# Substitutions in a nanobody designed against ferredoxin

The target is ferredoxin from an Acidiferrobacteraceae bacterium.

Target sequence: MTEWVDVVEKNTIEVGEVFVVELEGTDVAIFNVSGEFYAIQDICTHDGSEISTGCVFEHVIECPHHGAQFDIRTGAVLQAPAYEAIRTFPVRVEKGMIQVLNDDGSR

Starting nanobody, numbered sequentially along the chain: DVQLVESGGGLVQPGGSLRLSCAASESFLFKIQAAWYRQGPGEQRELVAVIIRTGRLHYADSVKGRFTISRDNAKNMVYLLMSNLRPEDTAVYYCNRGRGGPWGQGTQVTVSS

The two are predicted to dock like this:
């Protein structure tokens, strides 16, 4: 039920990069920001497009379509036209593997 | 719906080479990552090679220096050039955007010992 899922080796995602995986029907984008990993659902809440195609600066991801901005750490909306936060997932590194917590989105 | 079709597998002698191909029905591979995975008998599917969105290449340690991933965006194709093949490379090979679906049928590579 709630469990950590191995998704990819740590060194697959270098600083500034993004890697997308599917967890139980949900696409999850994993970002390496300054050596720390964050995971958010791969969706722009404004138009439903893939957020992973956007530009990352600091802890901000900007949707390439209409410029909505979200905080990668929290999923919070930082700039219109989005109004809803993106779902986030806990992430950790264990024995060289990036793991994401599959907890049904209660967080 | 995206369809992925792997081809180019077969039976090969140790030390031989094969070139796998993956045809995608949509051009979205240019916007996202592309990867090759393999699954041996009784094993979990493992990442073999990936081209990430920035164009950087990453390989599993077990194939590094022997395999080369590439893509041709004009044709919606991803390739895996396999050289110096070994019996432990025997597996069904799959292309994919990432870890999850959709998956194609895969292409069988068998390296005779």

All structures and outcomes here come from computation, and none from experiment.

## Arg53Lys

Q: Does Arg53Lys, in the binder's CDR2, cost us anything in binding?

A: No, it gains predicted binding and becomes the parent sequence, on which the next variant is built. Lysine keeps arginine's hydrogen bonds to the backbone of target Ser52 and Gly54. Binder Ile32 gains contact with target Ser52, while binder Gln33 stops packing against target Val20 and binder Arg97 loses its salt bridge to target Glu50. These mixed changes do not clearly explain the gain.

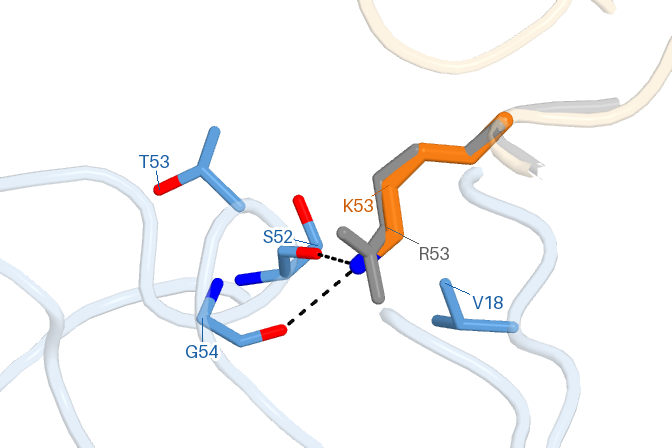
Arg53Lys, with the old side chain gray, the new one orange, and target Val18, Ser52, Thr53 and Gly54 blue. Only one of the repeated predictions is pictured each time, with dashes for its possible hydrogen bonds; the text follows the consensus of the predictions, so the two can differ.

## Arg56Lys

Q: Briefly: Arg56Lys, in CDR2, and binding?

A: It is predicted to impair binding severely, and is dropped. Arginine forms salt bridges with target Glu14 and Glu17 and hydrogen-bonds to the backbone of target Thr12. The variant cannot be placed reliably on the target, perhaps because lysine's amine spans fewer partners than arginine's broad guanidinium group.

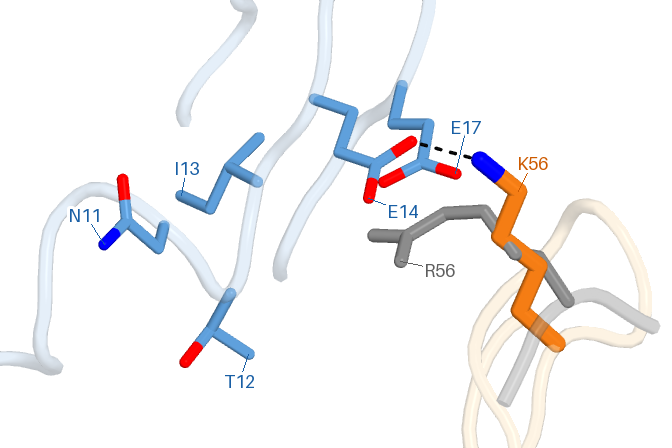
Arg56Lys with target Thr12, Glu14 and Glu17.

## Arg56Asn

Q: What does Arg56Asn do to affinity for the target?

A: It lowers predicted affinity sharply, so the parent sequence stands. Again no dependable complex emerges. Short, neutral asparagine presumably lacks the reach and charge that suit these target glutamates.

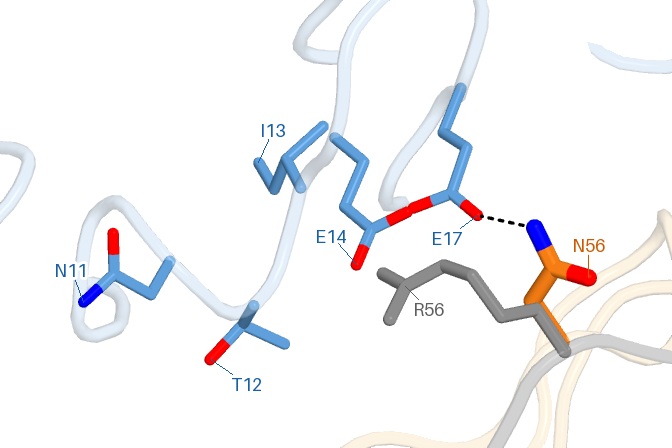
Arg56Asn with target Thr12, Glu14 and Glu17.

## Ile52Leu

Q: How would binding shift if the binder took on Ile52Leu in CDR2?

A: It is predicted to strengthen, and the substitution joins the parent sequence. Isoleucine lies against target Glu17 and Phe19, whereas leucine meets target Thr12. Neighbouring binder Lys53 also gains contact with target Thr53. Moving the branch point away from the backbone may let the loop settle more snugly.

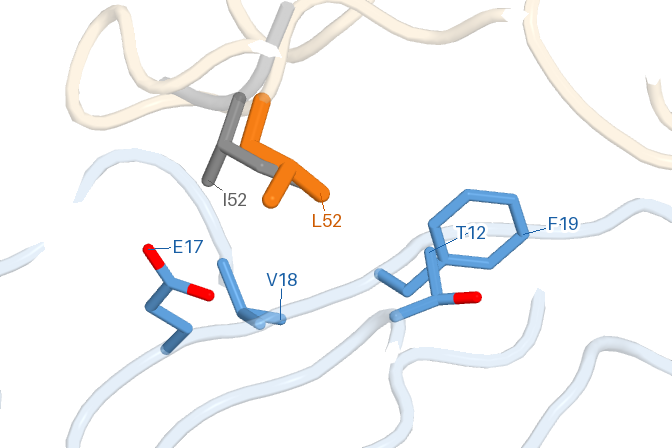
Ile52Leu with target Thr12, Glu17 and Phe19.

## Leu52Gly

Q: Assuming the Leu52Gly variant were built, would it beat the parent sequence at binding?

A: Probably not: it is predicted to fall far short, and leucine stays. With the side chain that met target Thr12 gone, no reliable binding arrangement is found. Glycine may both leave a cavity and loosen CDR2.

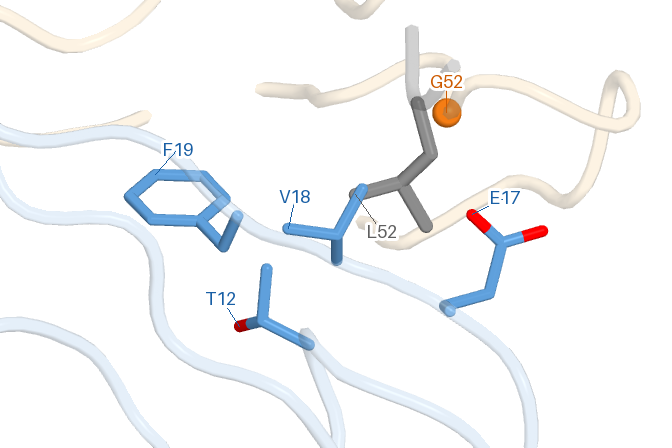
Leu52Gly with target Thr12, Glu17 and Phe19.

## His58Glu

Q: Can you tell me whether binding gets worse or better with His58Glu in CDR2?

A: Much worse, by prediction, so histidine stays. Its ring rests against target Asn11 and Thr12, while the variant has no trustworthy placement. A negative charge plausibly sits badly near target Glu9.

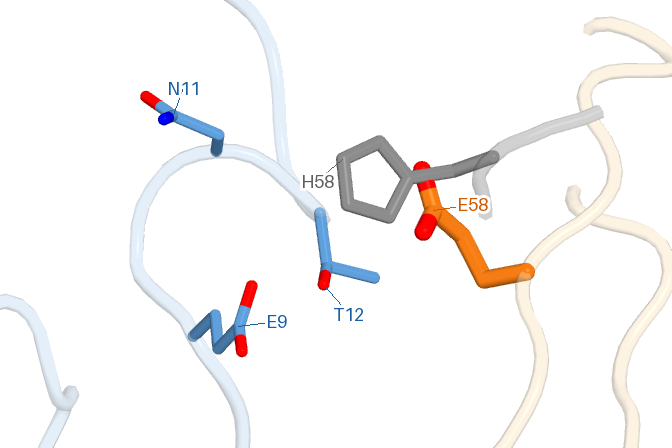
His58Glu with target Glu9, Asn11 and Thr12.

## Arg56Leu

Q: Does Arg56Leu cost us anything in binding?

A: Yes, a great deal of predicted binding is lost, and arginine stays. The variant's position on the target is uncertain. Leucine offers bulk, but its side chain can neither pair with target Glu14 and Glu17 nor hydrogen-bond to target Thr12, which likely explains the loss.

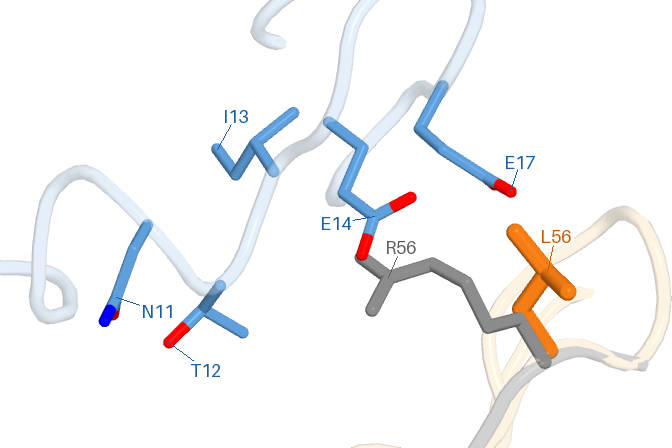
Arg56Leu with target Thr12, Glu14 and Glu17.

## Gln33Asn

Q: Briefly: Gln33Asn, in CDR1, and binding?

A: It greatly improves predicted binding and enters the parent sequence. Asparagine keeps the contact with target Phe19 and the hydrogen bond to the backbone of target Val20, but no longer packs against that valine. Binder Val50, Arg97 and Arg99 gain contact with target Phe19, Val20 and Asp6 respectively, while binder Thr54 loses its hydrogen bond to target Glu17. Reaching the same backbone with a shorter amide may draw the surfaces together.

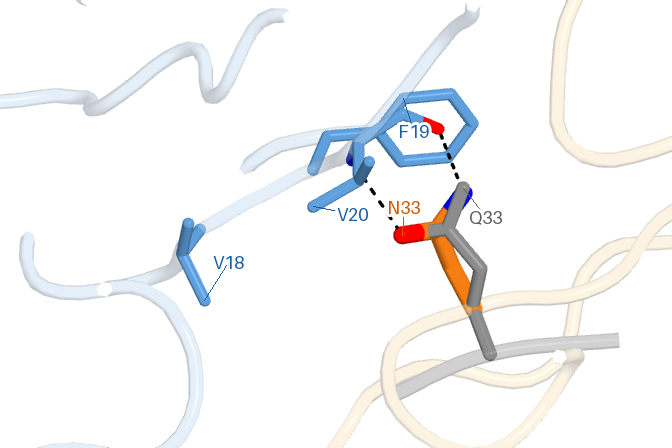
Gln33Asn with target Val18, Phe19 and Val20.

## Arg99Pro

Q: What does Arg99Pro, in CDR3, do to affinity?

A: It leaves predicted affinity about unchanged, and is not adopted. Arginine lies along target Asp6, Val7 and Met97, with a backbone-to-backbone hydrogen bond to that valine and a salt bridge to target Glu9. Proline retains only the packing against target Val7, and binder Arg97 loses contact with target Val20. The contacts do not explain why these losses cost so little.

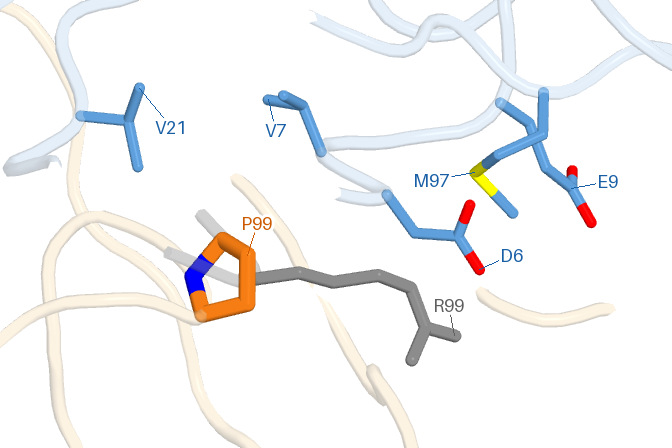
Arg99Pro with target Asp6, Val7, Glu9 and Met97.

## Gly98Ala

Q: How would binding shift if CDR3 took on Gly98Ala?

A: It is expected to stay much the same, so glycine remains. Glycine only grazes target Val7, Phe19 and Val21, and alanine sits more fully against this hydrophobic patch. Losses elsewhere may offset that: binder Val50, His58 and Arg97 part from target Phe19, Asn11 and Val20 respectively.

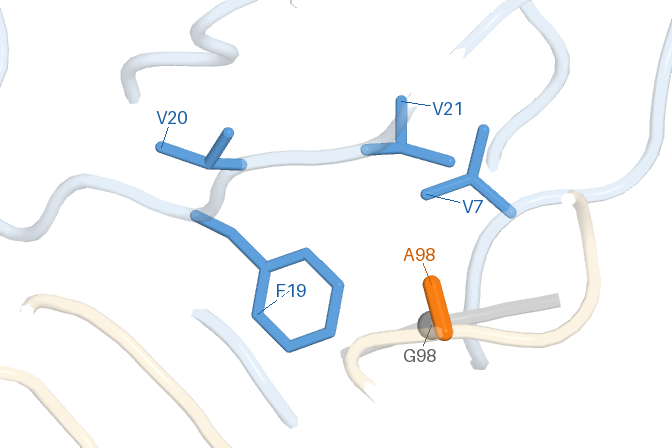
Gly98Ala with target Val7, Phe19 and Val21.

## Lys31Asn

Q: If we built Lys31Asn, in CDR1, would it bind better than the parent sequence?

A: Probably not: it is predicted to fall short, and is set aside. Lysine leans against Thr53 in a target helix, while asparagine only brushes target Glu50 and Thr53. The shorter side chain seems to lack the reach.

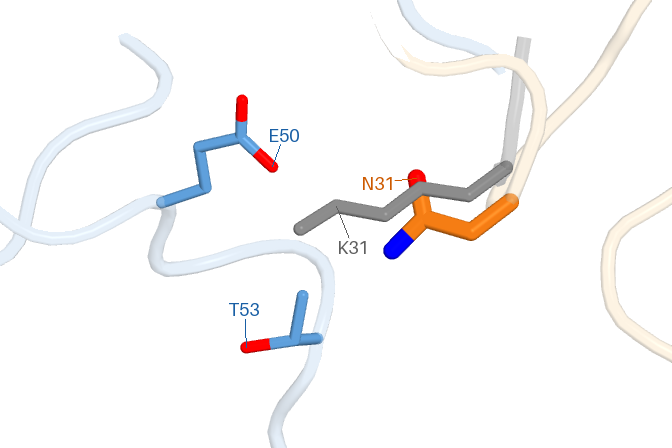
Lys31Asn with target Glu50 and Thr53.

## Lys31Ala

Q: Can you tell me whether binding gets worse or better with Lys31Ala?

A: Worse, as computed, so lysine stays. Alanine gives up target Thr53 and finds no lasting partner, although binder Arg99 gains contact with target Val5. As with asparagine, lost length is a likely cause, and lost positive charge may contribute.

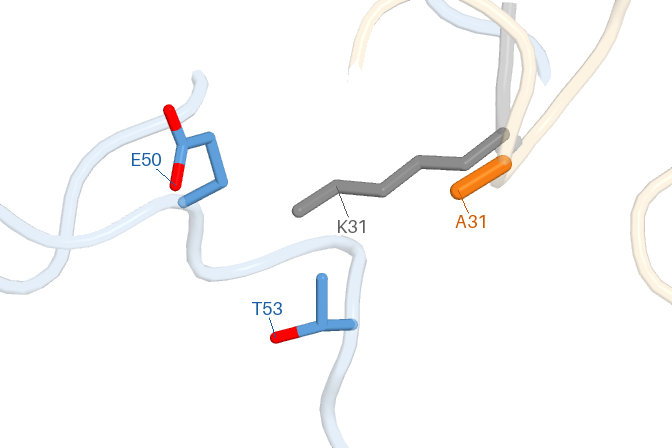
Lys31Ala with target Glu50 and Thr53.

## Leu52Tyr

Q: Does Leu52Tyr cost us anything in binding?

A: Yes, the predicted loss is large, and leucine is kept. In the current parent sequence, leucine rests on target Phe19. Tyrosine touches target Thr12, Glu17 and Phe19 and hydrogen-bonds to that threonine's backbone, but binder Val50 and His58 lose target Thr12 and Asn11 respectively. The large ring may win its own contacts by pushing its neighbours away.

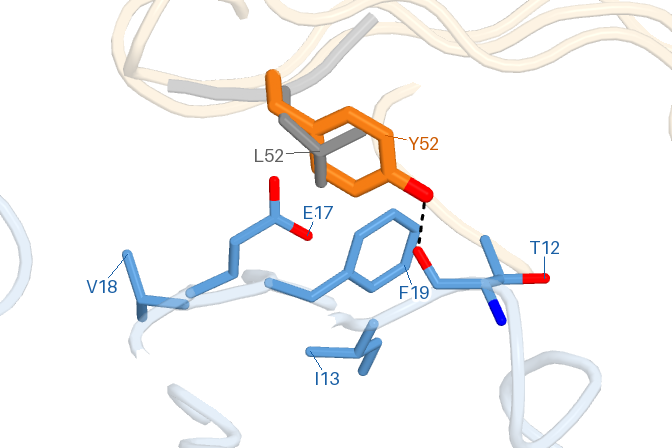
Leu52Tyr with target Thr12, Glu17 and Phe19.

## Ile32Val

Q: Briefly: Ile32Val, in CDR1, and binding?

A: It impairs predicted binding and is not carried forward. Either side chain contacts target Val20, Ser52 and Thr53. Binder Lys53 loses target Thr53, binder Arg99 trades target Asp6 for Val5, and the backbone of binder Gly101 gains a hydrogen bond to target Glu22. Valine may fill the space less well, though the contacts leave the cause open.

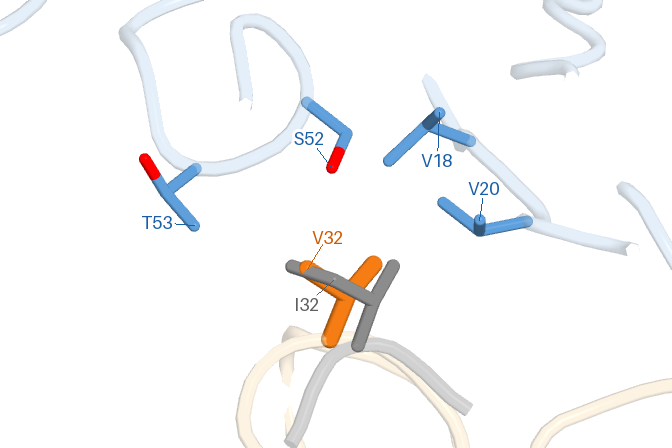
Ile32Val with target Val20, Ser52 and Thr53.

## Arg56Lys alongside Leu52 and Asn33

Q: What does Arg56Lys do to affinity now that the binder carries Leu52 and Asn33?

A: It lowers predicted affinity, less drastically than before, and arginine stays. Lysine keeps the salt bridge to target Glu14 but loses target Glu17 and Thr12. Binder Leu52 and Thr54 pick up that Glu17, while binder Val50 loses target Phe19. Positive charge alone appears insufficient here.

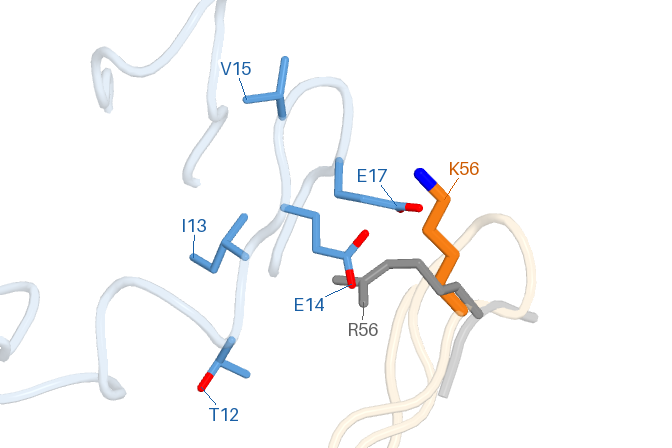
Arg56Lys with target Thr12, Glu14, Val15 and Glu17.

## Arg97His

Q: How would binding shift if CDR3 took on Arg97His?

A: It is predicted to weaken greatly, so the parent sequence stands. Arginine lies against target Val20 and forms salt bridges with target Glu22 and Asp27. Histidine holds no consistent contact, probably because it is shorter and mostly uncharged. Binder Arg99 also loses target Asp6, though binder Thr54 regains its hydrogen bond to target Glu17.

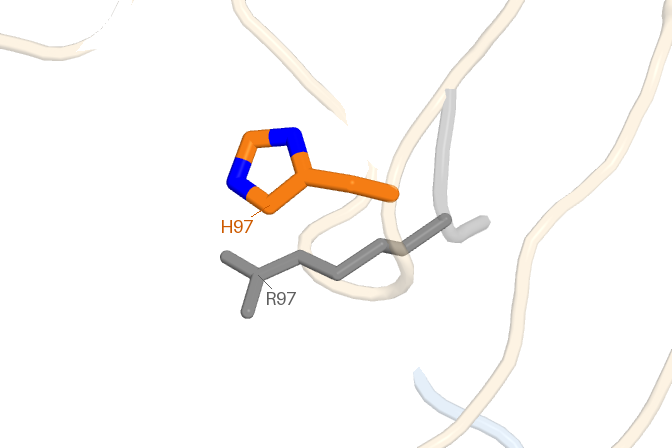
Arg97His, with the old binder overlaid on the new pose and no target residue close enough to draw.

## His58Asn

Q: Assuming the His58Asn variant were built, would it beat the parent sequence?

A: Probably not: its modelled binding falls short, and histidine stays. Asparagine only skims target Asn11 and Thr12, where the ring sat closely, and binder Val50 loses target Phe19. The loss is milder than with glutamate, suggesting that both shape and charge matter, though the parent sequences differ.

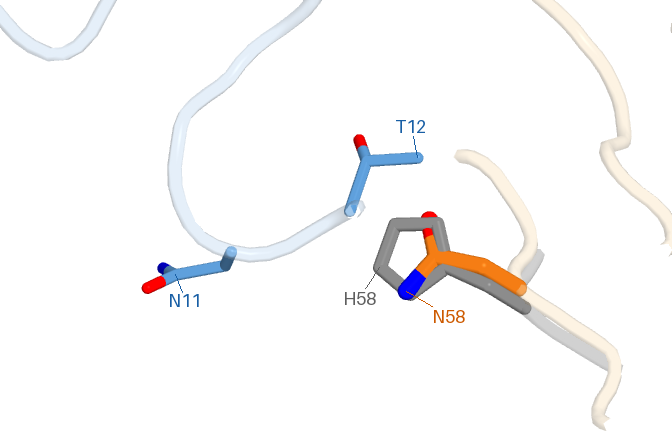
His58Asn with target Asn11 and Thr12.

## Arg97Tyr

Q: Can you tell me whether binding gets worse or better with Arg97Tyr?

A: Far worse, by prediction, so arginine remains. Tyrosine makes only glancing contact with target Val20, and the salt bridges to target Glu22 and Asp27 vanish. As with histidine, a ring seems a poor replacement for a long, positive side chain.

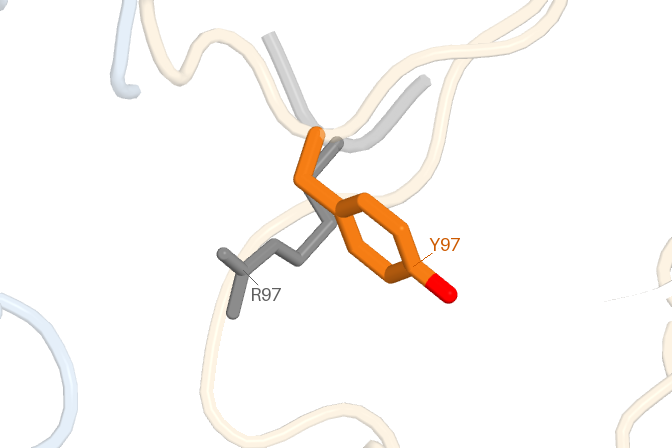
Arg97Tyr, with the old binder overlaid on the new pose and no target residue close enough to draw.

## Gln33Asn, Ile52Leu and Arg53Lys together

The best design carries these three substitutions. Its interface is modelled with confidence, and its predicted binding is far better than the starting nanobody's.

Final sequence: DVQLVESGGGLVQPGGSLRLSCAASESFLFKINAAWYRQGPGEQRELVAVILKTGRLHYADSVKGRFTISRDNAKNMVYLLMSNLRPEDTAVYYCNRGRGGPWGQGTQVTVSS

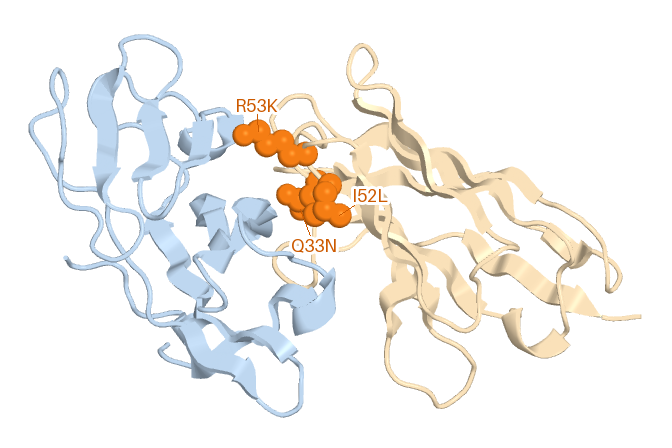
The final complex, with the target pale blue, the binder pale orange, and binder Asn33, Leu52 and Lys53 as orange spheres.

## What this target wants from a binder

The predictions favor arginines facing the target's acidic patches: binder Arg56 for target Glu14 and Glu17, and binder Arg97 for target Glu22 and Asp27. Along the target strand bearing Phe19 and Val20, they favor a short amide at binder position 33 to bond with the backbone, and a medium-sized hydrophobic leucine at binder position 52.

Around target Ser52 and Thr53, they prefer binder Lys31, Ile32 and Lys53, and against target Asn11 and Thr12, the ring of binder His58. Binder positions 98 and 99 look more forgiving, accepting alanine and proline respectively with little predicted change.

In the binder, the predictions argue against replacing Arg56, even with lysine, or putting histidine or tyrosine at 97. They also disfavor shorter side chains at 31 and 32, glycine or a bulky ring at 52, and asparagine or, especially, glutamate at 58.